Design review of a nanobody against an orphan protein from Pseudoalteromonas tunicata

The target is an orphan protein from Pseudoalteromonas tunicata, or possibly one domain of it: MIYFGEKSMVTLIITNFTTGKKSRSTLNKTFEKAEAVIKRRLDKLAQNNNRFDAVVYGDGQQIGFTESDF

The starting nanobody, numbered sequentially along its chain, is: QVQLVESGGGLVQAGGSLRLSCAASGFISGIFDMAWYRQAPGKEREWVAAINYVLKVTRYADSVKGRFTISRDNAKNTVYLQMNSLKPEDTAVYYCNVDVLRGGGYLYDYWGQGTQVTVSA

Predicted complex (target, then binder):
């Protein structure tokens, strides 16, 4: 069987240090489309003075963000 | 299968120190983050400290900054929590949480069973 990476699916993990909550969500999108949605969401968190680490994994990509990136 | 084992808890007087360990074992392709949480009786579990392997940063809850230090043993899949200047309000069961990459390309989160820390006045 040929290994078959998760196409058009991206996992977002947010550890919010201001609220103390961790969340995990899956977006059924290409990385490019998911990244745009994720950045908009994280920008809102940063504008509301949340401190966080976010990791985006899937569709052949791995990238992280913090509140300082917004 | 991944297993997390916490150790290092115990009874200590206020002002004392303890060092917690969390060792991850099993089939792990990579670790994305590890964190310590704690839960006191009748309270919700709260985040304490985190180390993010992707971002290469550490973070601390305000209540523990300057007293607790999270660190990693690069030769092992082990994370430590050095707890200094302990206070009675630090009394809780401490849990290790990890997000790992396994075969097949999926991220999984795992929780340890916890280790009790009791700080007497």
């Amino acid at each position: 069987m040929i290994y078959f990476g998760e196409k058009s699916m991206v996992t977002l993990i947010i550890t919010n240090f201001t609220t103390g909550k961790k969340s995990r969500s899956t977006l059924n999108k290409t990385f490019e489309k998911a990244e745009a949605v994720i950045k908009r969401r994280l920008d809102k968190l940063a504008q509301n003075n949340n401190r966080f680490d976010a990791v985006v994994y899937g569709d052949g990509q791995q990238i992280g963000f913090t509140e300082s990136d917004f | 299968q991944v297993q997390l084992v916490e150790s290092g808890g115990g009874l200590v007087q206020a002002g004392g120190s303890l060092r917690l360990s969390c060792a991850a074992s099993g089939f792990i392709s990579g670790i994305f983050d590890m964190a310590w949480y704690r839960q006191a009786p009748g309270k919700e579990r709260e985040w304490v400290a985190a180390i993010n392997y992707v971002l290469k940063v550490t973070r601390y809850a305000d209540s523990v900054k300057g007293r607790f230090t999270i660190s990693r043993d690069n030769a092992k899949n082990t994370v430590y929590l050095q707890m200094n200047s302990l206070k009675p309000e630090d009394t809780a069961v401490y849990y290790c949480n990890v997000d790992v990459l396994r075969g097949g390309g999926y991220l999984y989160d795992y929780w340890g069973q916890g280790t009790q820390v009791t700080v007497s006045a």

All structures and binding outcomes here are computed predictions, and none has been measured experimentally.

Round 1 makes the replacement Gly105Leu in the binder's CDR3, and it comes out level in the prediction. The glycine only grazes the target's Tyr57, and the leucine finds no lasting partner. Small gains and losses elsewhere appear to cancel. The starting design remains the template, the best design so far and the base for the next round.

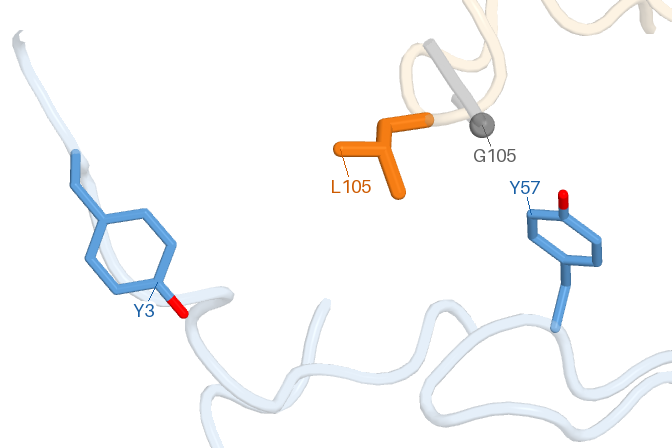
Gly105Leu near the target's Tyr3 and Tyr57, with the old side chain gray, the new one orange and target residues blue. Each close-up shows one of several predicted models, with close polar atoms joined by dashes; the description keeps to bonds found in a majority of the models.

Round 2 combines Arg59Ala, Gly104Asn and Asp109Tyr, and the variant comes out behind in the prediction, with no reliable placement on the target. In the template, CDR2's Arg59 forms salt bridges with the target's Asp53 and Glu67 and a hydrogen bond to its Phe52 backbone. CDR3's Asp109 pairs with the target's Arg24, while Gly104 contributes little contact. Removing both charges is a plausible cause, though their effects cannot be separated.

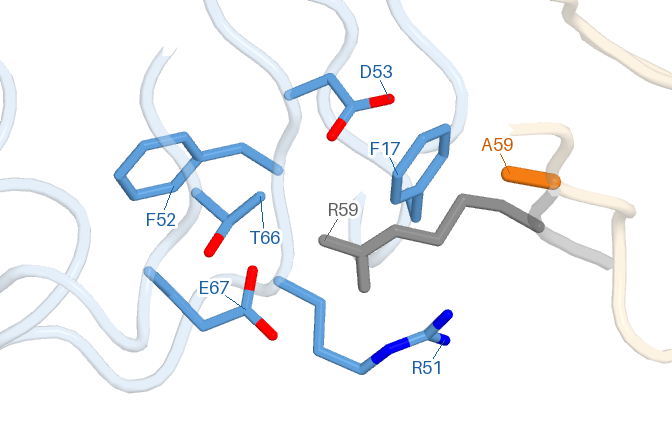
Arg59Ala beside the target's Phe52, Asp53 and Glu67.

Round 3 tries Val54Tyr, Arg59Asn and Gly105Trp, giving a far poorer predicted binder whose position is uncertain. The binder's Val54 had nestled against the target's Val55, Gln62 and Ile63, where a tyrosine may not fit. Asparagine lacks the reach and charge of Arg59, and tryptophan adds considerable bulk to CDR3. Any of these could contribute.

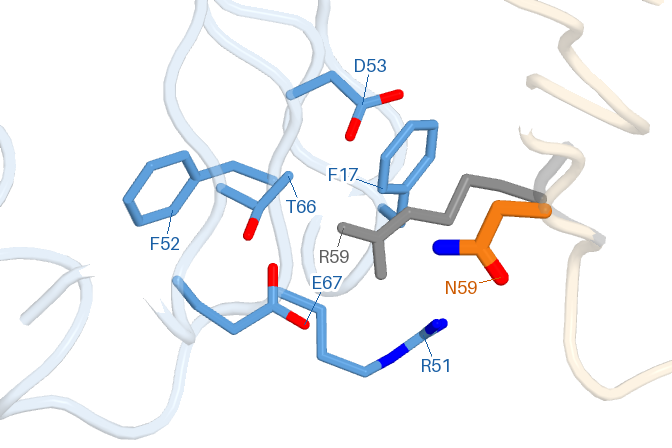
Arg59Asn laid onto the template's pose, near the target's Asp53 and Glu67.

Round 4 pairs Phe32Trp with Asp33Asn in CDR1, and the result comes out ahead in the prediction. The pose shifts. Phe32 lay against the target's Val55, Tyr57 and Gln62, whereas the tryptophan covers Ile13, Asp53 and Val55. The binder's residue 33 trades a salt bridge with the target's Lys22 for a hydrogen bond to its Asp53, a partner that suits a neutral amide better than another acid. The binder's Trp47 and Asn52 also gain contact with the target's Arg51 and Asp53, respectively. Both replacements enter the template and share the credit.

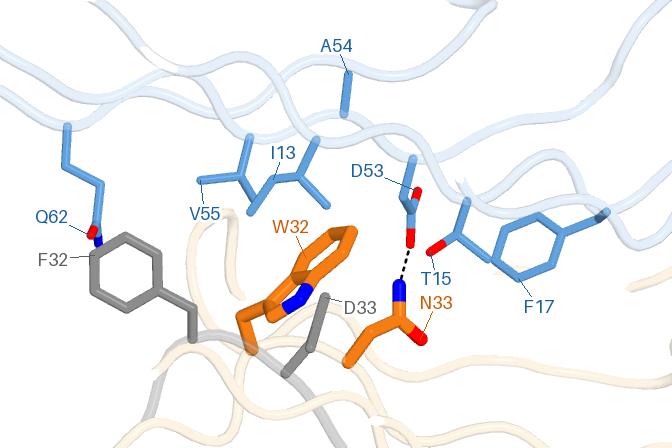
Phe32Trp and Asp33Asn with the target's Ile13, Asp53, Val55 and Gln62.

In round 5, Leu101Ser, Gly105Leu and Leu107Val together fall far behind in the prediction, and no dependable pose emerges. The binder's Leu101 and Leu107 had rested on the target's Tyr57 and Ile13, so shortening them probably gives up hydrophobic contact. In this template the Gly105 backbone also hydrogen-bonds to the target's Arg24 and Tyr57, which a new side chain might disturb.

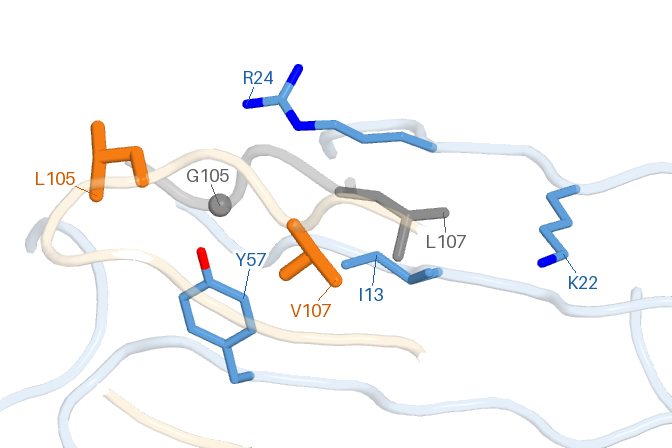
Gly105Leu and Leu107Val laid onto the template's pose, near the target's Ile13, Arg24 and Tyr57.

Round 6 introduces Trp32Met, Asn33Glu and Ala50Met, making a poorer predicted binder that cannot be placed with confidence. Methionine removes the ring that covered the target's Ile13 and Val55, and glutamate brings a negative charge to a position that faced its Asp53. The second methionine may be too long for the space between CDR2 and the target's Phe17.

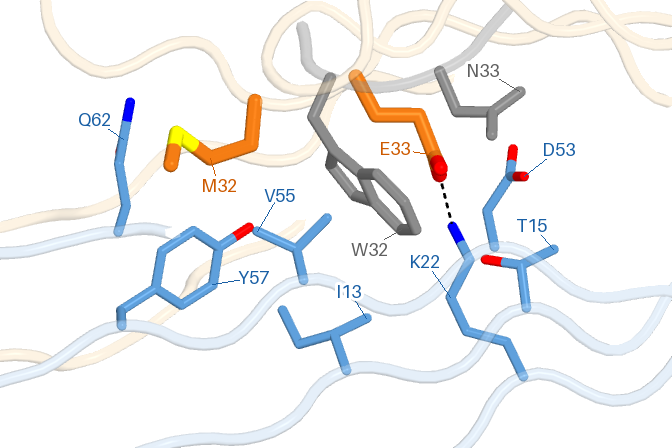
Trp32Met and Asn33Glu near the target's Ile13, Asp53 and Val55.

Round 7 tests Leu55Met with Asp109Thr, which leaves the design far behind in the prediction and without a settled pose. The binder's Leu55 had lain over the target's Gly64 and Phe65, and Asp109, since the pose shifted, had formed a salt bridge with its Lys22. Losing that charge looks like the more drastic change, but a flexible methionine may also fit less well than leucine.

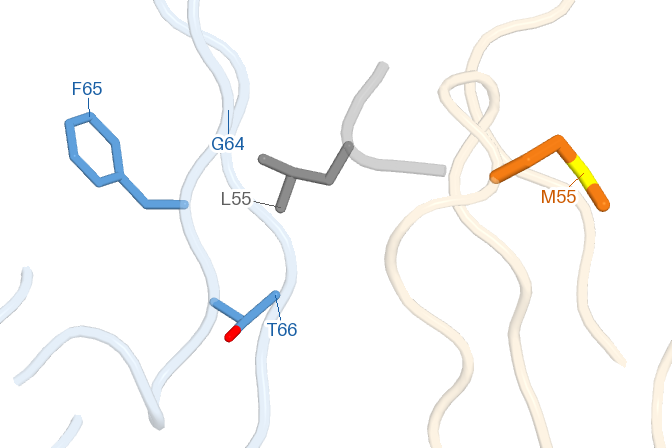
Leu55Met laid onto the template's pose, beside the target's Gly64, Phe65 and Thr66.

Round 8 makes Asn97Gln and Asp109Asn, and predicted binding is much poorer, again with an unresolved pose. Both original CDR3 residues hold the target's Lys22, Asn97 by a hydrogen bond and Asp109 by a salt bridge. That such conservative replacements cost so much suggests that length, charge or both matter around this lysine.

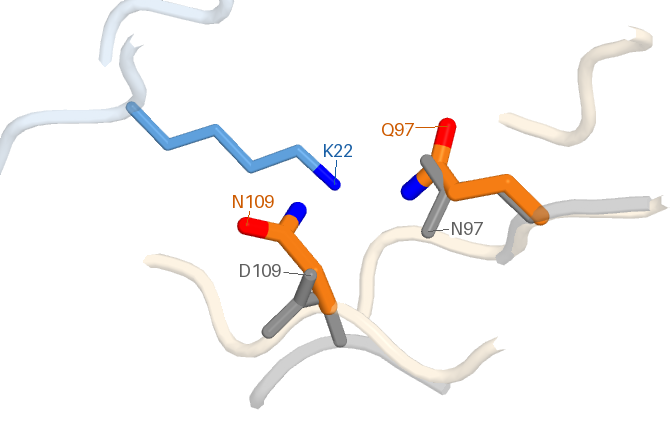
Asp109Asn and Asn97Gln laid onto the template's pose, around the target's Lys22.

Round 9 returns to Gly105Leu alone, and this time it lands far behind in the prediction, with no trustworthy pose. The replacement was neutral in round 1, but the Gly105 backbone now bonds to the target's Arg24 and Tyr57. This arrangement of the loop apparently cannot accommodate leucine. The same replacement could account for much of the loss in round 5.

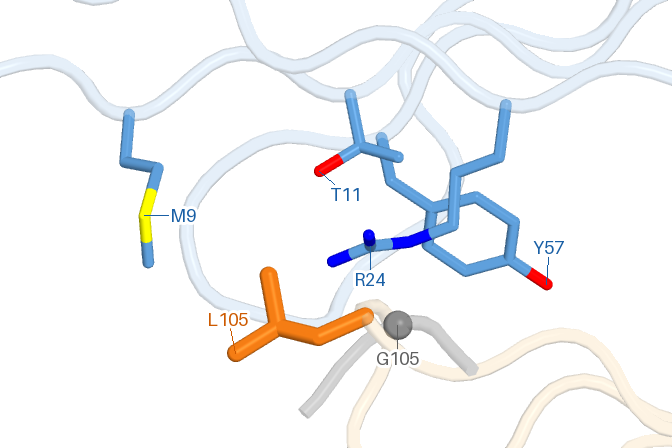
Gly105Leu near the target's Thr11, Arg24 and Tyr57.

Round 10 combines Ala50Ile, Arg59Glu and Asp109Gln into a far poorer predicted binder with no well-defined position. Reversing the charge of the binder's Arg59 would turn its attraction to the target's Asp53 and Glu67 into repulsion, probably outweighing any benefit from the nearby target Arg51. Glutamine also forfeits the salt bridge to the target's Lys22, and isoleucine adds bulk against its Phe17.

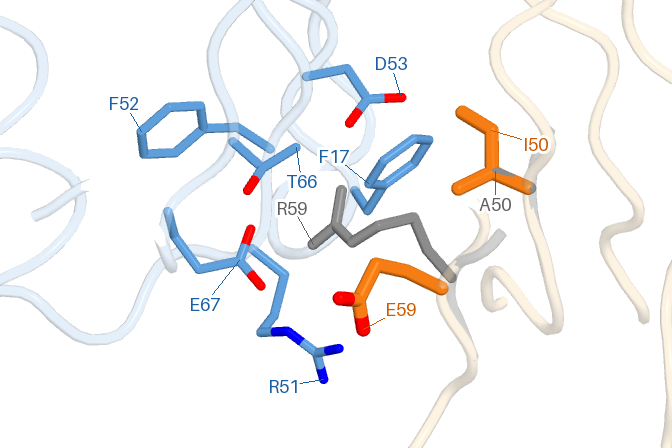
Arg59Glu and Ala50Ile laid onto the template's pose, near the target's Phe17, Arg51, Asp53 and Glu67.

With Asn52Tyr, Asp99Ala and Tyr106Phe, round 11 comes out far behind in the prediction, and its pose is unreliable. The binder's Asn52 had hydrogen-bonded to the target's Asp53, and Asp99 had bonded to its Thr15 and paired with its Lys22. Losing these polar links seems more consequential than removing the hydroxyl from Tyr106, whose ring could still lie against the target's Arg24.

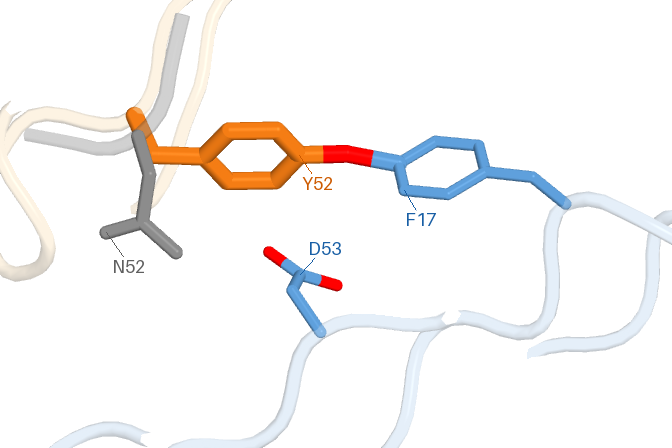
Asn52Tyr beside the target's Phe17 and Asp53.

Round 12 brings together Trp32His, Gly105Leu and Tyr106Ala, and yields a better predicted binder. Histidine keeps the contact with the target's Ile13 and Val55, leaves its Asp53, and both touches and hydrogen-bonds to its Tyr57. The binder's Leu105 now settles against the target's Thr11 and Tyr57, while Ala106 only brushes the Arg24 that the tyrosine had leaned on. Since leucine alone was costly in round 9, one or both of the smaller side chains probably let the loop accommodate it. All three pass into the template.

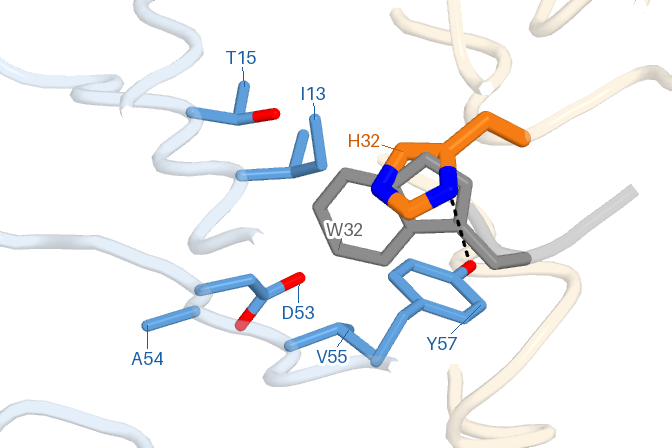
Trp32His with the target's Ile13, Val55 and Tyr57.

Round 13 changes only Asn52Met in CDR2 and comes out behind in the prediction. Methionine still touches the target's Asp53 but cannot reproduce the asparagine's hydrogen bond, and the binder's Leu55 and Leu107 lose contact with the target's Val55 and Lys22. A small polar side chain seems the better neighbor for this carboxylate, so Asn52 stays.

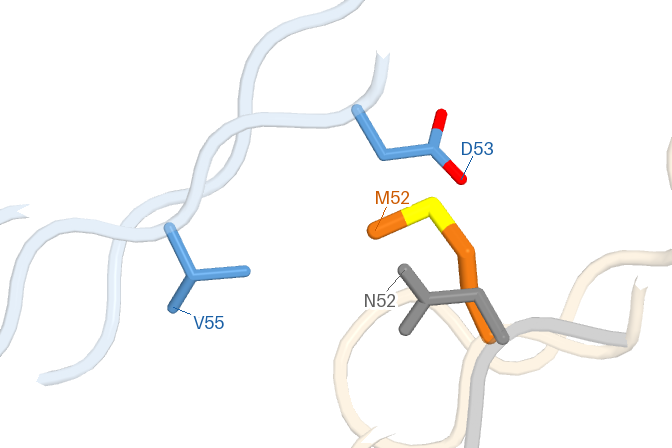
Asn52Met beside the target's Asp53 and Val55.

Round 14 makes Thr58Pro, also in CDR2, and moves ahead in the prediction. Neither residue keeps any contact with the target. The binder's Leu55 moves from the target's Val55 toward its Thr66, and Leu107 again leaves its Lys22. These contacts do not explain the gain, although proline might stiffen the backbone beside the binder's Arg59. Pro58 joins the template.

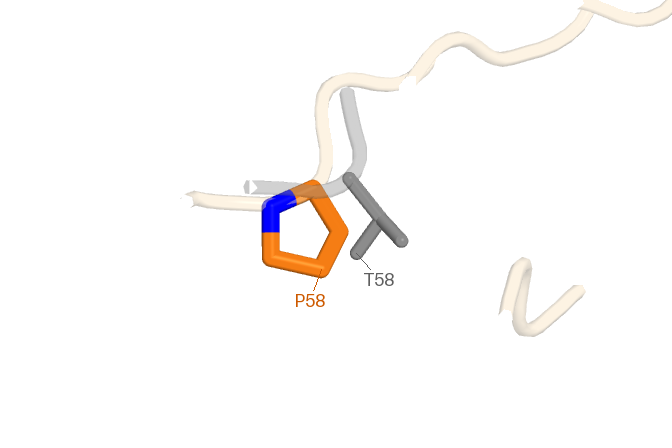
Thr58Pro, with no target residue close enough to be drawn.

Round 15 combines Gly30Asn, Ala50Val and Arg102Gly, and the design is a better predicted binder. Only the binder's residue 50 stays in touch with the target, meeting Phe17 before and after. Valine may fill that space more snugly, but no new contact appears, and the binder's Leu101 loses one with the target's Ile13. The other two replacements could act through loop shape or charge. The source of the gain is unclear, and all three are carried forward.

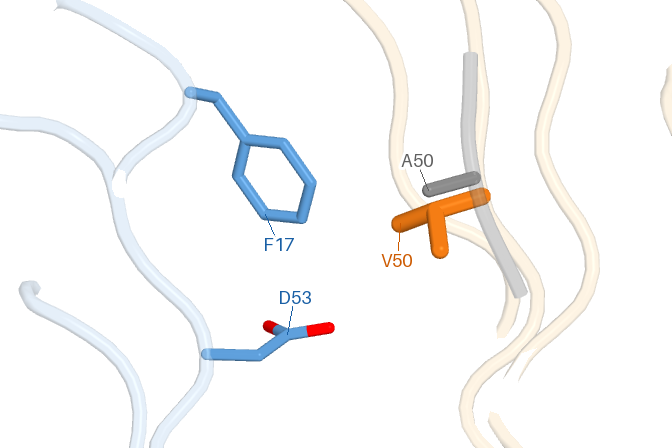
Ala50Val near the target's Phe17 and Asp53.

Round 16 tries Leu55Phe, Arg59Gly and Leu105Phe, which drop far behind in the prediction. The binder's Phe55 exchanges the target's Phe65 for its Val55, and Phe105 keeps the leucine's contacts while also reaching the target's Gly58. Gly59, however, loses everything the arginine held, including the salt bridges to the target's Asp53 and Glu67. That is the likeliest cause, and it agrees with every earlier round that replaced Arg59.

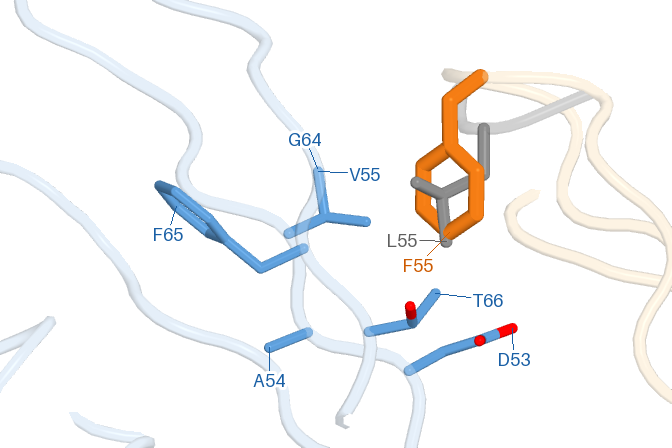
Leu55Phe among the target's Asp53, Val55, Gly64, Phe65 and Thr66.

Round 17 makes Leu55Asn, Asn97Glu and Leu107Thr, producing a much poorer predicted binder in a shifted pose. The binder's Glu97 gains a salt bridge with the target's Lys22, and Thr107 still touches its Ile13. Asn55, though, lets go of the target's Asp53 and the strand from Gly64 to Thr66. The binder's His32 loses its hydrogen bond to the target's Tyr57, and Val54 parts from its Val55 and Tyr57. The added ion pair apparently cannot make up for a loosened hydrophobic patch.

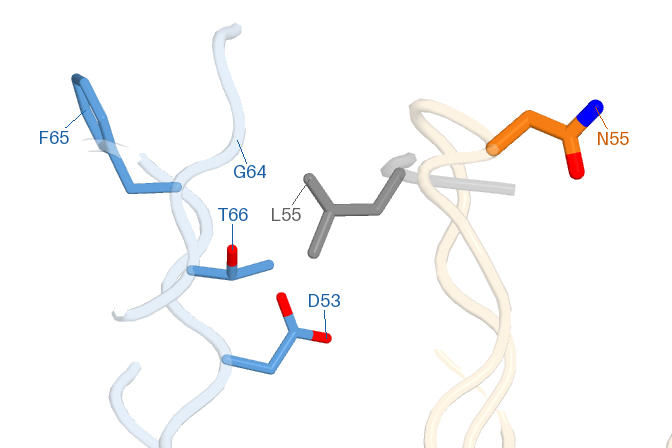
Leu55Asn near the target's Asp53, Gly64, Phe65 and Thr66.

In round 18, Asn97Asp, Asp99Gln and Ala106Arg put the design far behind in the prediction. The binder's Asp97 does not keep the asparagine's hydrogen bond to the target's Lys22, and Gln99 reduces a salt bridge with that lysine to a glancing contact. Arg106, like the alanine, scarcely meets the target's Arg24. Moving the acid from position 99 to 97 seems not to preserve the hold on the lysine.

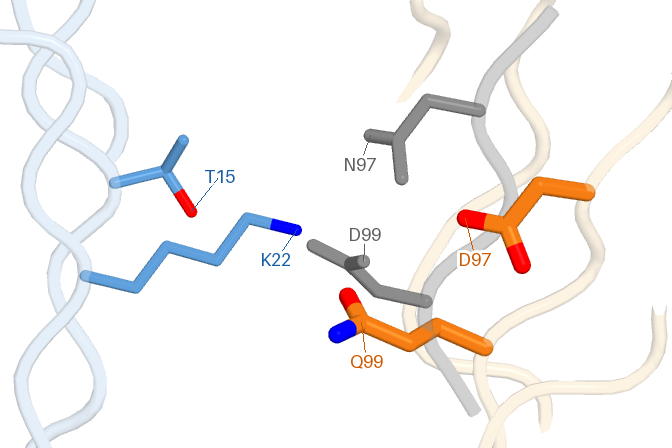
Asp99Gln and Asn97Asp near the target's Thr15 and Lys22.

Round 19 combines Asn33Tyr, Val50Ala and Asp109Trp, and this too is a far poorer predicted binder. The binder's Tyr33 lies against the target's Thr15 and Phe17, where asparagine had only skimmed Thr15, and Ala50 still meets Phe17. Trp109 gives up the salt bridge to the target's Lys22 and finds nothing in return. That loss may dominate, though the reversal at position 50 could add to it.

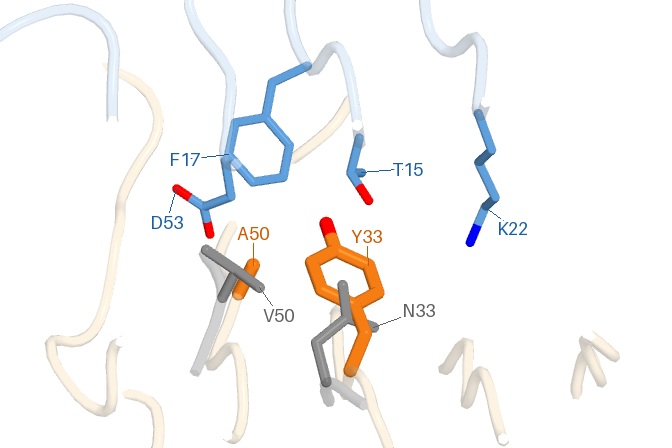
Asn33Tyr and Val50Ala near the target's Thr15 and Phe17.

The best design overall is the template from round 15, a far better predicted binder than the start, with a confidently modelled interface. It carries Gly30Asn, Phe32His, Asp33Asn, Ala50Val, Thr58Pro, Arg102Gly, Gly105Leu and Tyr106Ala.

Its sequence is: QVQLVESGGGLVQAGGSLRLSCAASGFISNIHNMAWYRQAPGKEREWVAVINYVLKVPRYADSVKGRFTISRDNAKNTVYLQMNSLKPEDTAVYYCNVDVLGGGLALYDYWGQGTQVTVSA

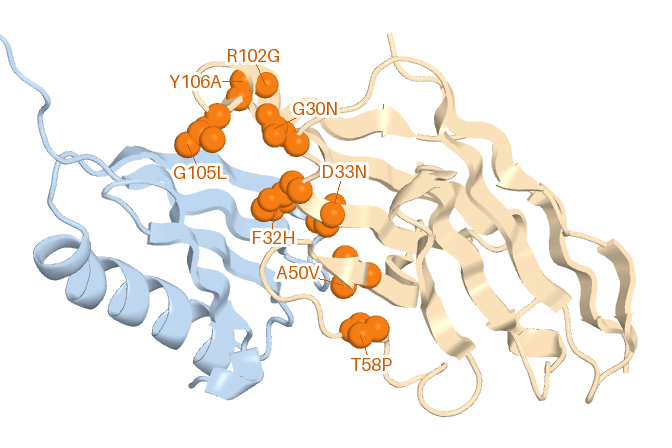
The whole final complex, with the target pale blue, the binder pale orange and side chains that differ from the start shown as orange spheres.

The predictions favor a binder that covers the exposed face of the target's strands and matches the charges around it. The target's Thr11, Ile13, Val55 and Tyr57 take hydrophobic contact from the binder's Val54, Leu101, Leu105 and Leu107, with His32 supplying a compact ring that also hydrogen-bonds to Tyr57. The binder's Leu55 covers the target's Gly64 to Thr66, and Trp47 and Val50 meet its Phe17. Leu105, whose backbone bonds to the target's Arg24, is favored only alongside His32 and Ala106, and Pro58 helps without touching the target.

Among the polar positions, the predictions favor a long, positive Arg59 for the target's Asp53 and Glu67, a small polar Asn52 near its Asp53, and a neutral Asn97 with acidic Asp99 and Asp109 around its Lys22. The framework's Asp62 pairs with the target's Arg51. Every variant that replaces Arg59, Asn97, Asp99 or Asp109 comes out behind in the prediction, although always with other replacements present. The changes to avoid are removing or relocating those charges, making the contacting leucines polar, and adding bulk to CDR3 without regard to the side chains around it.